Designing a minibinder for a reductive aminase-like domain

The starting design is a helical minibinder of 72 residues that rests its first and third helices against the target, an NADPH-dependent reductive aminase-like C-terminal domain-containing protein from Actinomycetes. All structures and outcomes here are computed, not measured.

Target: MYEQYLPVLGLLGGKGGLIAPDAGIPTLYGMAVHGTMWGTLNGFLHAAALLSDEGIEVKKFLDQAGPSVSALLGIFPMIADEVDRGEHATPFGALQHHRPSVEDLVRESKARGINDEFPNYTLGLVDQALRDGHAQDSYSRLVEHFRKP

Starting design: SERAAELARQLEAAVDRGGPSDEVRSIARQILDVLPDEADAGDNTEDARAFRAAVLFYVQILLARHSYRRRR

In silico complex, binder last:
Amino acid sequence: MYEQYLPVLGLLGGKGGLIAPDAGIPTLYGMAVHGTMWGTLNGFLHAAALLSDEGIEVKKFLDQAGPSVSALLGIFPMIADEVDRGEHATPFGALQHHRPSVEDLVRESKARGINDEFPNYTLGLVDQALRDGHAQDSYSRLVEHFRKP
Amino acid sequence: SERAAELARQLEAAVDRGGPSDEVRSIARQILDVLPDEADAGDNTEDARAFRAAVLFYVQILLARHSYRRRR
Repeated sequence: MYEQYLPVLGLLGGKGGLIAPDAGIPTLYGMAVHGTMWGTLNGFLHAAALLSDEGIEVKKFLDQAGPSVSALLGIFPMIADEVDRGEHATPFGALQHHRPSVEDLVRESKARGINDEFPNYTLGLVDQALRDGHAQDSYSRLVEHFRKP
Repeated sequence: SERAAELARQLEAAVDRGGPSDEVRSIARQILDVLPDEADAGDNTEDARAFRAAVLFYVQILLARHSYRRRR
């Protein structure tokens, strides 16, 4: 039986291969990409723990939800524009309206005995922005939390 | 678009007051009906895709909240 090697050729310098290695990628770019990866994987693994507790196979979840999860990257251009311009006004989905769903995620984690550090961290970020008077702002406002220790 | 954002605010209000499922689904369907697609975006295709993605994810958040809270 013939085994196929998974190629890494896109990482080594395909065209548009994302700041190809031979172009001298800035160290900070690489750190930002990896930090985004770890943050994303941490959220996914918390969701996987919830799914596993319910007896749902995580791969089967991805068969149904994979397109929705992949589409999340489609929001990033708008978030990036808001961050770059320092303008966080939004016509819908302000931070105060995310809070109930983050709170539900904390509640569901606790009810199942699943570690709730990830959703509690998220809730804490949202709550601090609300205390700072940003209830009507886009989620992109949270960049200011990271900018100030 | 401005109409989709208004409907999204109506959906969030209906969900937050615990509205009936048929009302919530009707508003969500109206949102889907008014979202621009790439053919209608003209020269702002990236902006249209980002707006559509943001609206769709927010709708999913609201529908999940509604379903979760109605199971008590």

Binder helix 1 lies by the target's P91–G93 loop and H97. Helix 3 runs from target G74–M78, past that loop, to target H97–E108. Each step mutates the baseline, the best design so far.

Binder I61, in helix 3, only grazes target H98 and S101. Is the interaction likely to be reinforced by I61E?

Yes, likely reinforced, and this becomes the baseline. Glutamate packs against both residues and hydrogen-bonds to them, probably satisfying polar groups that isoleucine cannot.

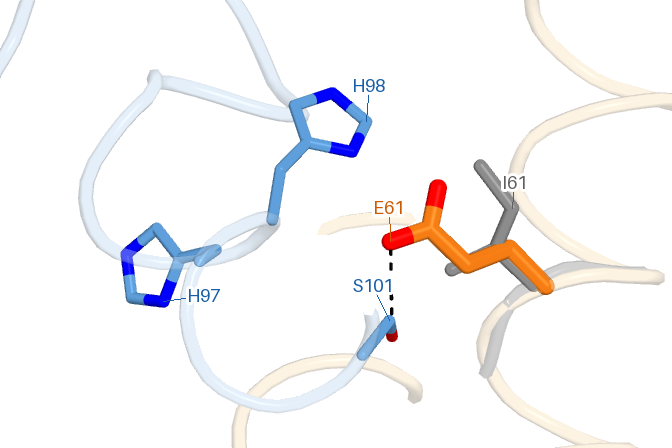
I61E beside target H97, H98 and S101, with the old side chain gray, the new one orange and target residues blue. Only one of the repeated predictions is pictured each time, with dashes for its possible hydrogen bonds; the text goes by what most predictions agree on, which may be fewer bonds.

In helix 3, binder A50 rests on target M78, while L56 has no steady contact. Does the A50S, L56A variant bind less or more avidly?

More avidly, by prediction, so both mutations carry forward. S50 hydrogen-bonds to the backbone of target G74, I75 and M78, while A56 stays uninvolved. The small hydroxyl is a plausible cause, though it is never tested alone.

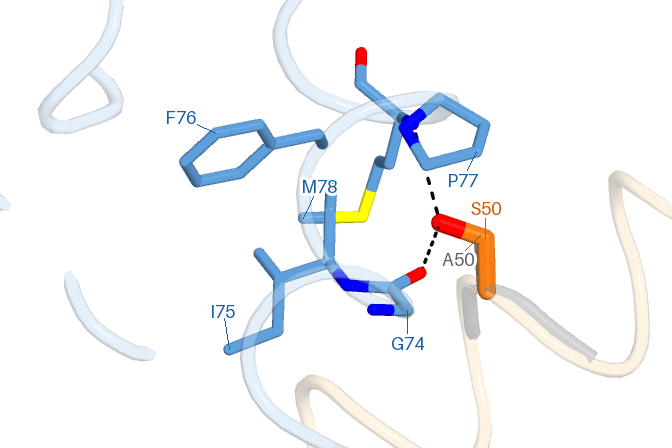
A50S beside target G74 through M78.

Binder Y68, late in helix 3, lies against target D104 and E108 and hydrogen-bonds to E108. Would Y68V disrupt binding?

Yes, predicted binding weakens. Valine only brushes D104, apparently lacking the reach and the hydroxyl to engage E108.

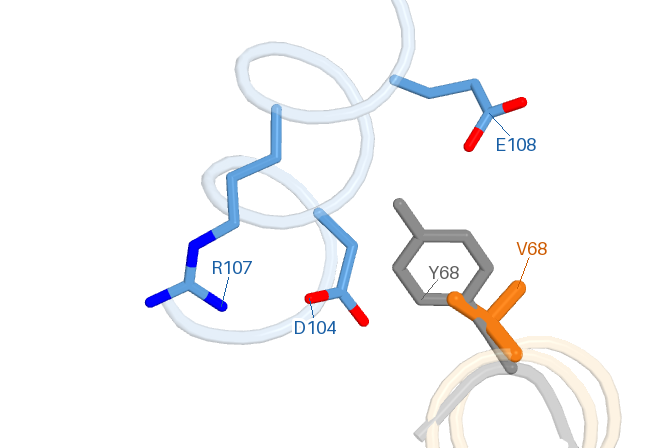
Y68V beside target D104, R107 and E108.

Binder E61 hydrogen-bonds to target H98 and S101. Would you expect E61I to destabilise the complex?

Yes, the complex is likely much less stable. Isoleucine hardly meets either residue, and a new hydrogen bond from binder Q60 to target S68 does not compensate. This supports a need for a polar partner here.

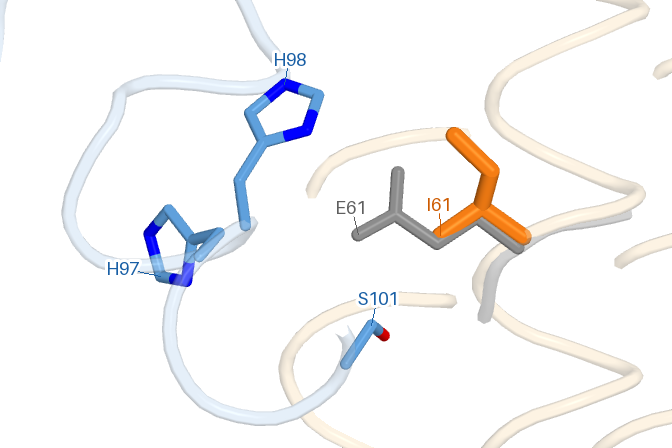
E61I beside target H97, H98 and S101.

Binder A8, in helix 1, touches target F92. R69, in helix 3, forms salt bridges with target E103 and D104 and bonds to the P100 backbone. Keep or cut A8G with R69Q?

Cut; predicted binding worsens. Glycine nearly loses F92, and glutamine hydrogen-bonds only to D104. Lost packing, lost charge or both could be responsible.

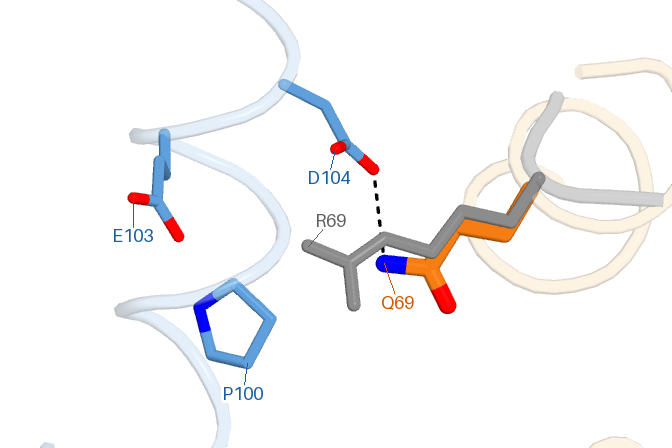
R69Q beside target P100, E103 and D104.

Binder A53, in helix 3, sits on target G74, and R69 holds its salt bridges. Is the interaction likely to be reinforced by A53H with R69N?

No, it is likely badly undermined. Histidine adds contact with target A71, but asparagine merely skims D104 and R107. The missing salt bridges are a reasonable suspect, though histidine may contribute.

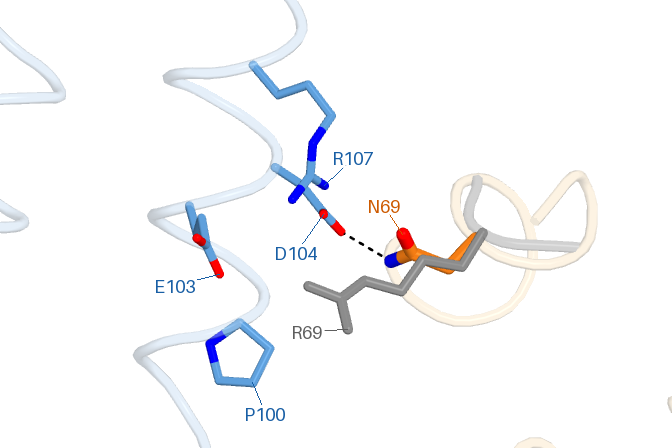
R69N beside target P100, E103, D104 and R107.

Binder Y58, midway along helix 3, packs against target F92, G93 and H98. Does Y58L bind less or more avidly?

Far less avidly, as modelled. Leucine keeps F92 and G93 but misses H98, suggesting that a long, flat ring is needed to span the site.

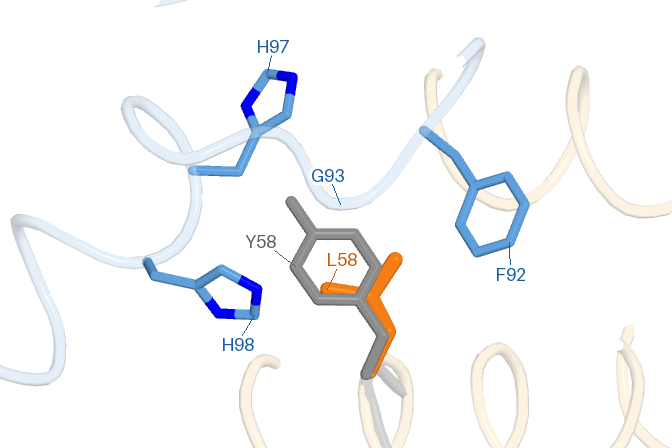
Y58L beside target F92, G93, H97 and H98.

Would Y58F, which removes only the hydroxyl from that ring, disrupt binding?

Yes, predicted binding falls, though less than with leucine. Phenylalanine keeps all three contacts and adds target H97, while a few contacts elsewhere disappear. The hydroxyl seems to matter, but the local contacts do not show why.

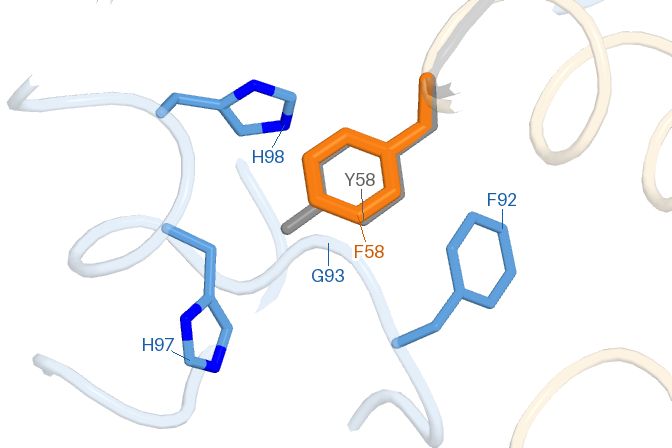
Y58F beside target F92, G93, H97 and H98.

Binder F51, in helix 3, leans on target F92, and R69 pairs with target E103 and D104. Would you expect F51W with R69V to destabilise the complex?

Yes, likely by a large margin. Tryptophan adds target M78 and P91, but valine makes no lasting contact, and helix 1 loses its links to P91. Either lost charge or crowding by the larger ring could explain it.

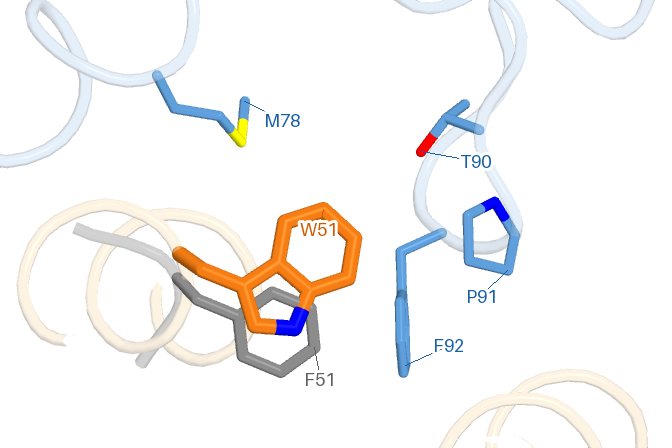
F51W beside target M78, T90, P91 and F92.

Binder A8 touches target F92, and A54, in helix 3, nestles among target I75, M78 and F92. What is your call on A8L with A54G?

Cut; computed binding worsens. Leucine still meets F92, while glycine has little contact left. Removing the methyl may leave a gap and loosen the helix, though leucine's share is unknown.

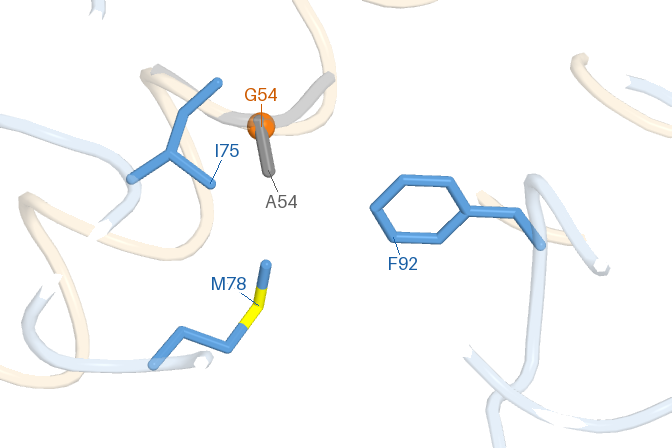
A54G beside target I75, M78 and F92.

Binder R65, in helix 3, hydrogen-bonds to target S101 and the H97 backbone, one turn from R69 and its salt bridges. Is the interaction likely to be reinforced by R65L with R69Y?

No, it is likely severely undermined. The variant cannot be placed on the target with confidence, so its contacts are unknown. Losing both arginines presumably strips away too much polar anchoring.

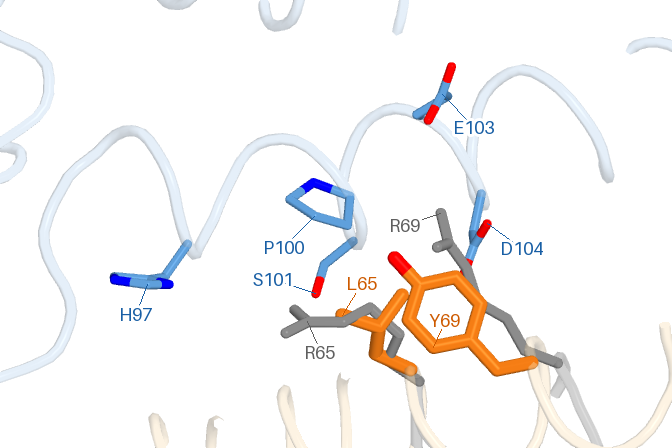
R65L and R69Y laid onto the baseline's pose, beside target H97, P100, S101, E103 and D104.

Binder E61 bonds to target H98 and S101, and R72, in the tail, lies against target R107. Does E61I with R72Q bind less or more avidly?

Less avidly, by prediction. Isoleucine again loses both hydrogen bonds, while glutamine gains one to R107. The drop is smaller than for E61I alone, perhaps because glutamine relieves repulsion between the arginines.

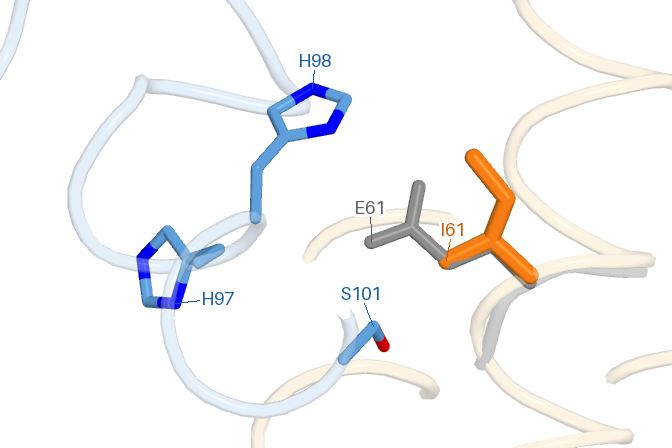
E61I beside target H97, H98 and S101.

Binder Y58 and E61 both contact target H98. Would Y58H with E61D disrupt binding?

Yes, predicted binding is heavily disrupted. Histidine retains target F92 and G93, and aspartate bonds to S101, but neither holds H98. Similar chemistry on shorter side chains appears insufficient.

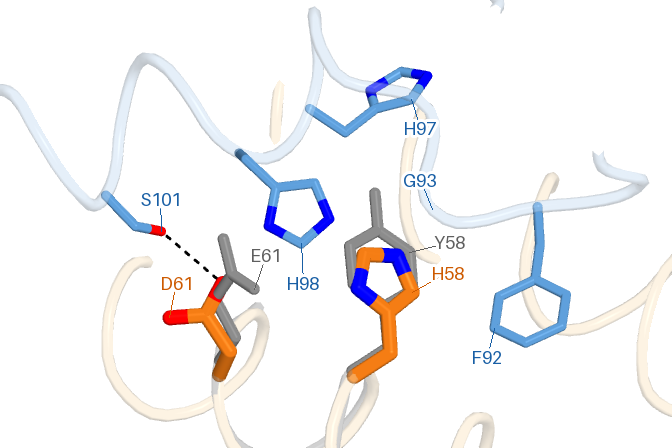
Y58H and E61D beside target F92, G93, H97, H98 and S101.

Binder F57, in helix 3, covers target S68, A71, L72 and I75. Would you expect F57S to destabilise the complex?

No, stability likely stays about the same, and the baseline stands. Serine keeps only faint contact with L72 and I75. The contacts do not explain this tolerance, a reminder that a well-packed residue can be dispensable.

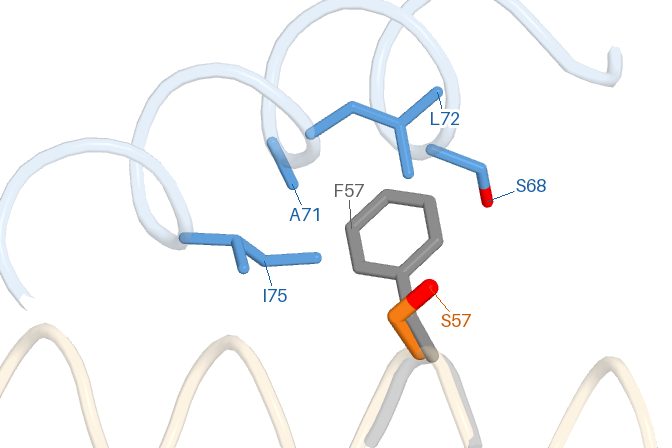
F57S beside target S68, A71, L72 and I75.

In helix 1, binder A8 touches target F92, and E12 hydrogen-bonds to target H97 and the G93 backbone. Keep or cut A8W with E12K?

Cut; predicted binding is far worse. Tryptophan bonds to H97 and the P91 backbone, but lysine loses both of glutamate's bonds, and binder A5, R9 and D16 lose contacts. Bulk or charge reversal may unsettle helix 1.

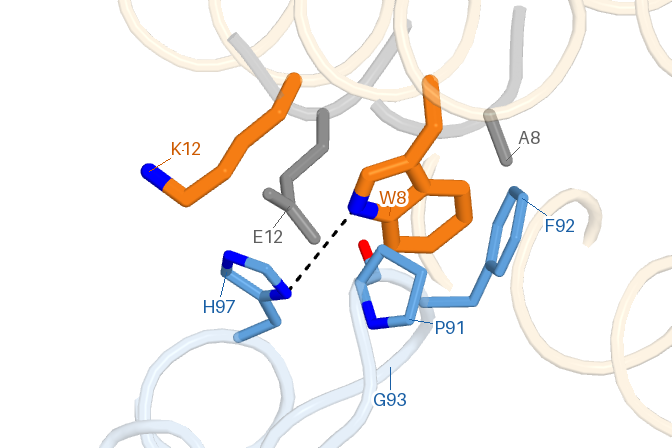
A8W and E12K beside target P91, F92, G93 and H97.

Binder R65 bonds to target H97 and S101, and Y68 to target E108. Is the interaction likely to be reinforced by R65H with Y68T?

No, it is likely greatly undermined. Histidine bonds to target D104 instead, and threonine touches only D104. Both seem too short for the original partners, and a new salt bridge from binder R71 to E108 does not compensate.

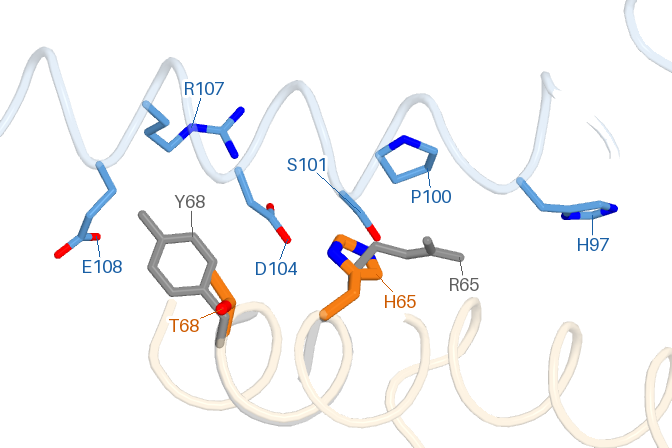
R65H and Y68T beside target H97, P100, S101, D104, R107 and E108.

Binder S50 bonds to the backbone of target G74, I75 and M78, and A54 fits against target I75, M78 and F92. Does S50N with A54E bind less or more avidly?

Much less avidly, as computed. Asparagine loses the backbone bonds, and glutamate puts a charge against nonpolar M78 and F92. Both may be too large for this close approach.

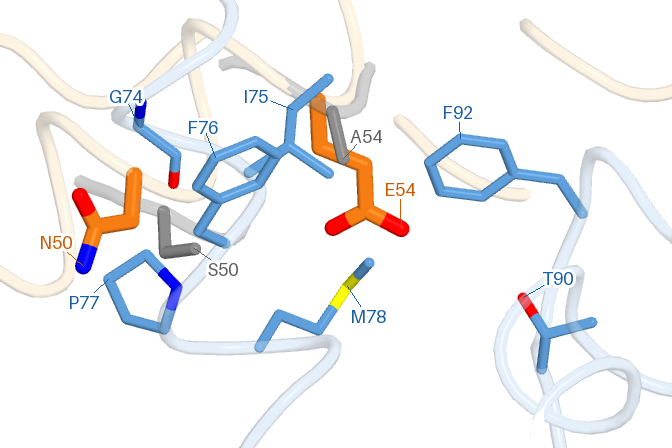
S50N and A54E beside target G74 through M78, T90 and F92.

Binder D16, in helix 1, hydrogen-bonds to target H97, while P36, in helix 2, has no steady contact. Would D16E with P36R disrupt binding?

No, predicted binding improves, and both mutations are kept. Glutamate preserves the H97 bond, arginine stays clear of the target, and binder F51 gains target P91. A more comfortable reach or a steadier helix could help, but the contacts do not settle the cause.

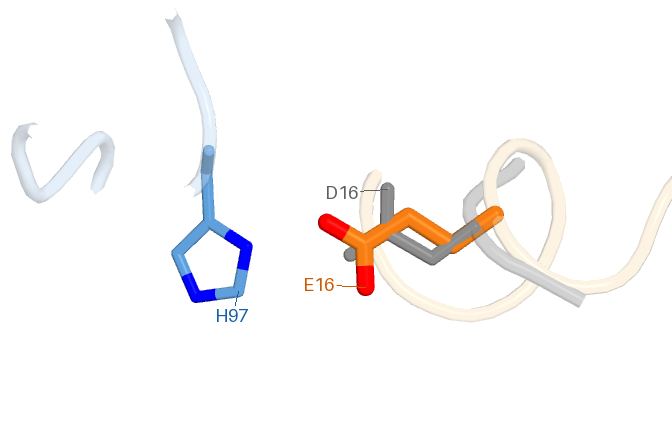
D16E beside target H97.

The best design carries D16E, P36R, A50S, L56A and I61E. It is predicted to bind far better than the start, with a confidently modelled interface.

Final design: SERAAELARQLEAAVERGGPSDEVRSIARQILDVLRDEADAGDNTEDARSFRAAVAFYVQELLARHSYRRRR

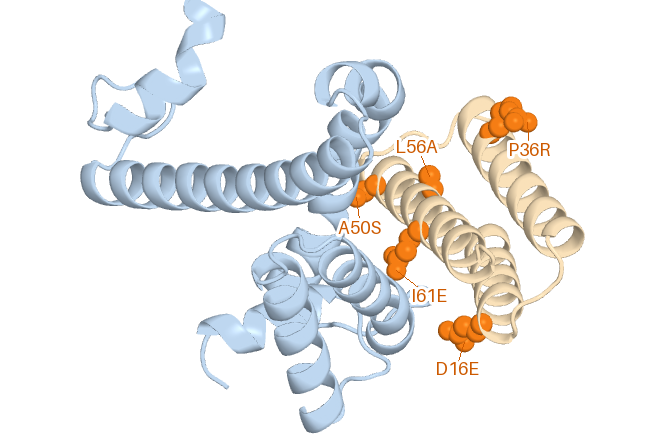
The final complex, with the target pale blue, the binder pale orange and side chains that differ from the start as orange spheres.

The predictions most clearly favor binder glutamate at 61 for target H98 and S101, tyrosine at 58 across target F92, G93 and H98, and tyrosine at 68 reaching target E108. Paired mutations give less direct support to arginines at 65 and 69 along target H97–D104, glutamates at 12 and 16 facing target H97, and small residues at 8, 50 and 54, with serine at 50 bonding to the target backbone. Position 57 tolerates losing its ring. The predictions disfavor shortening the long polar anchors, replacing them with hydrophobic residues, and putting glycine or bulk where alanine fits closely.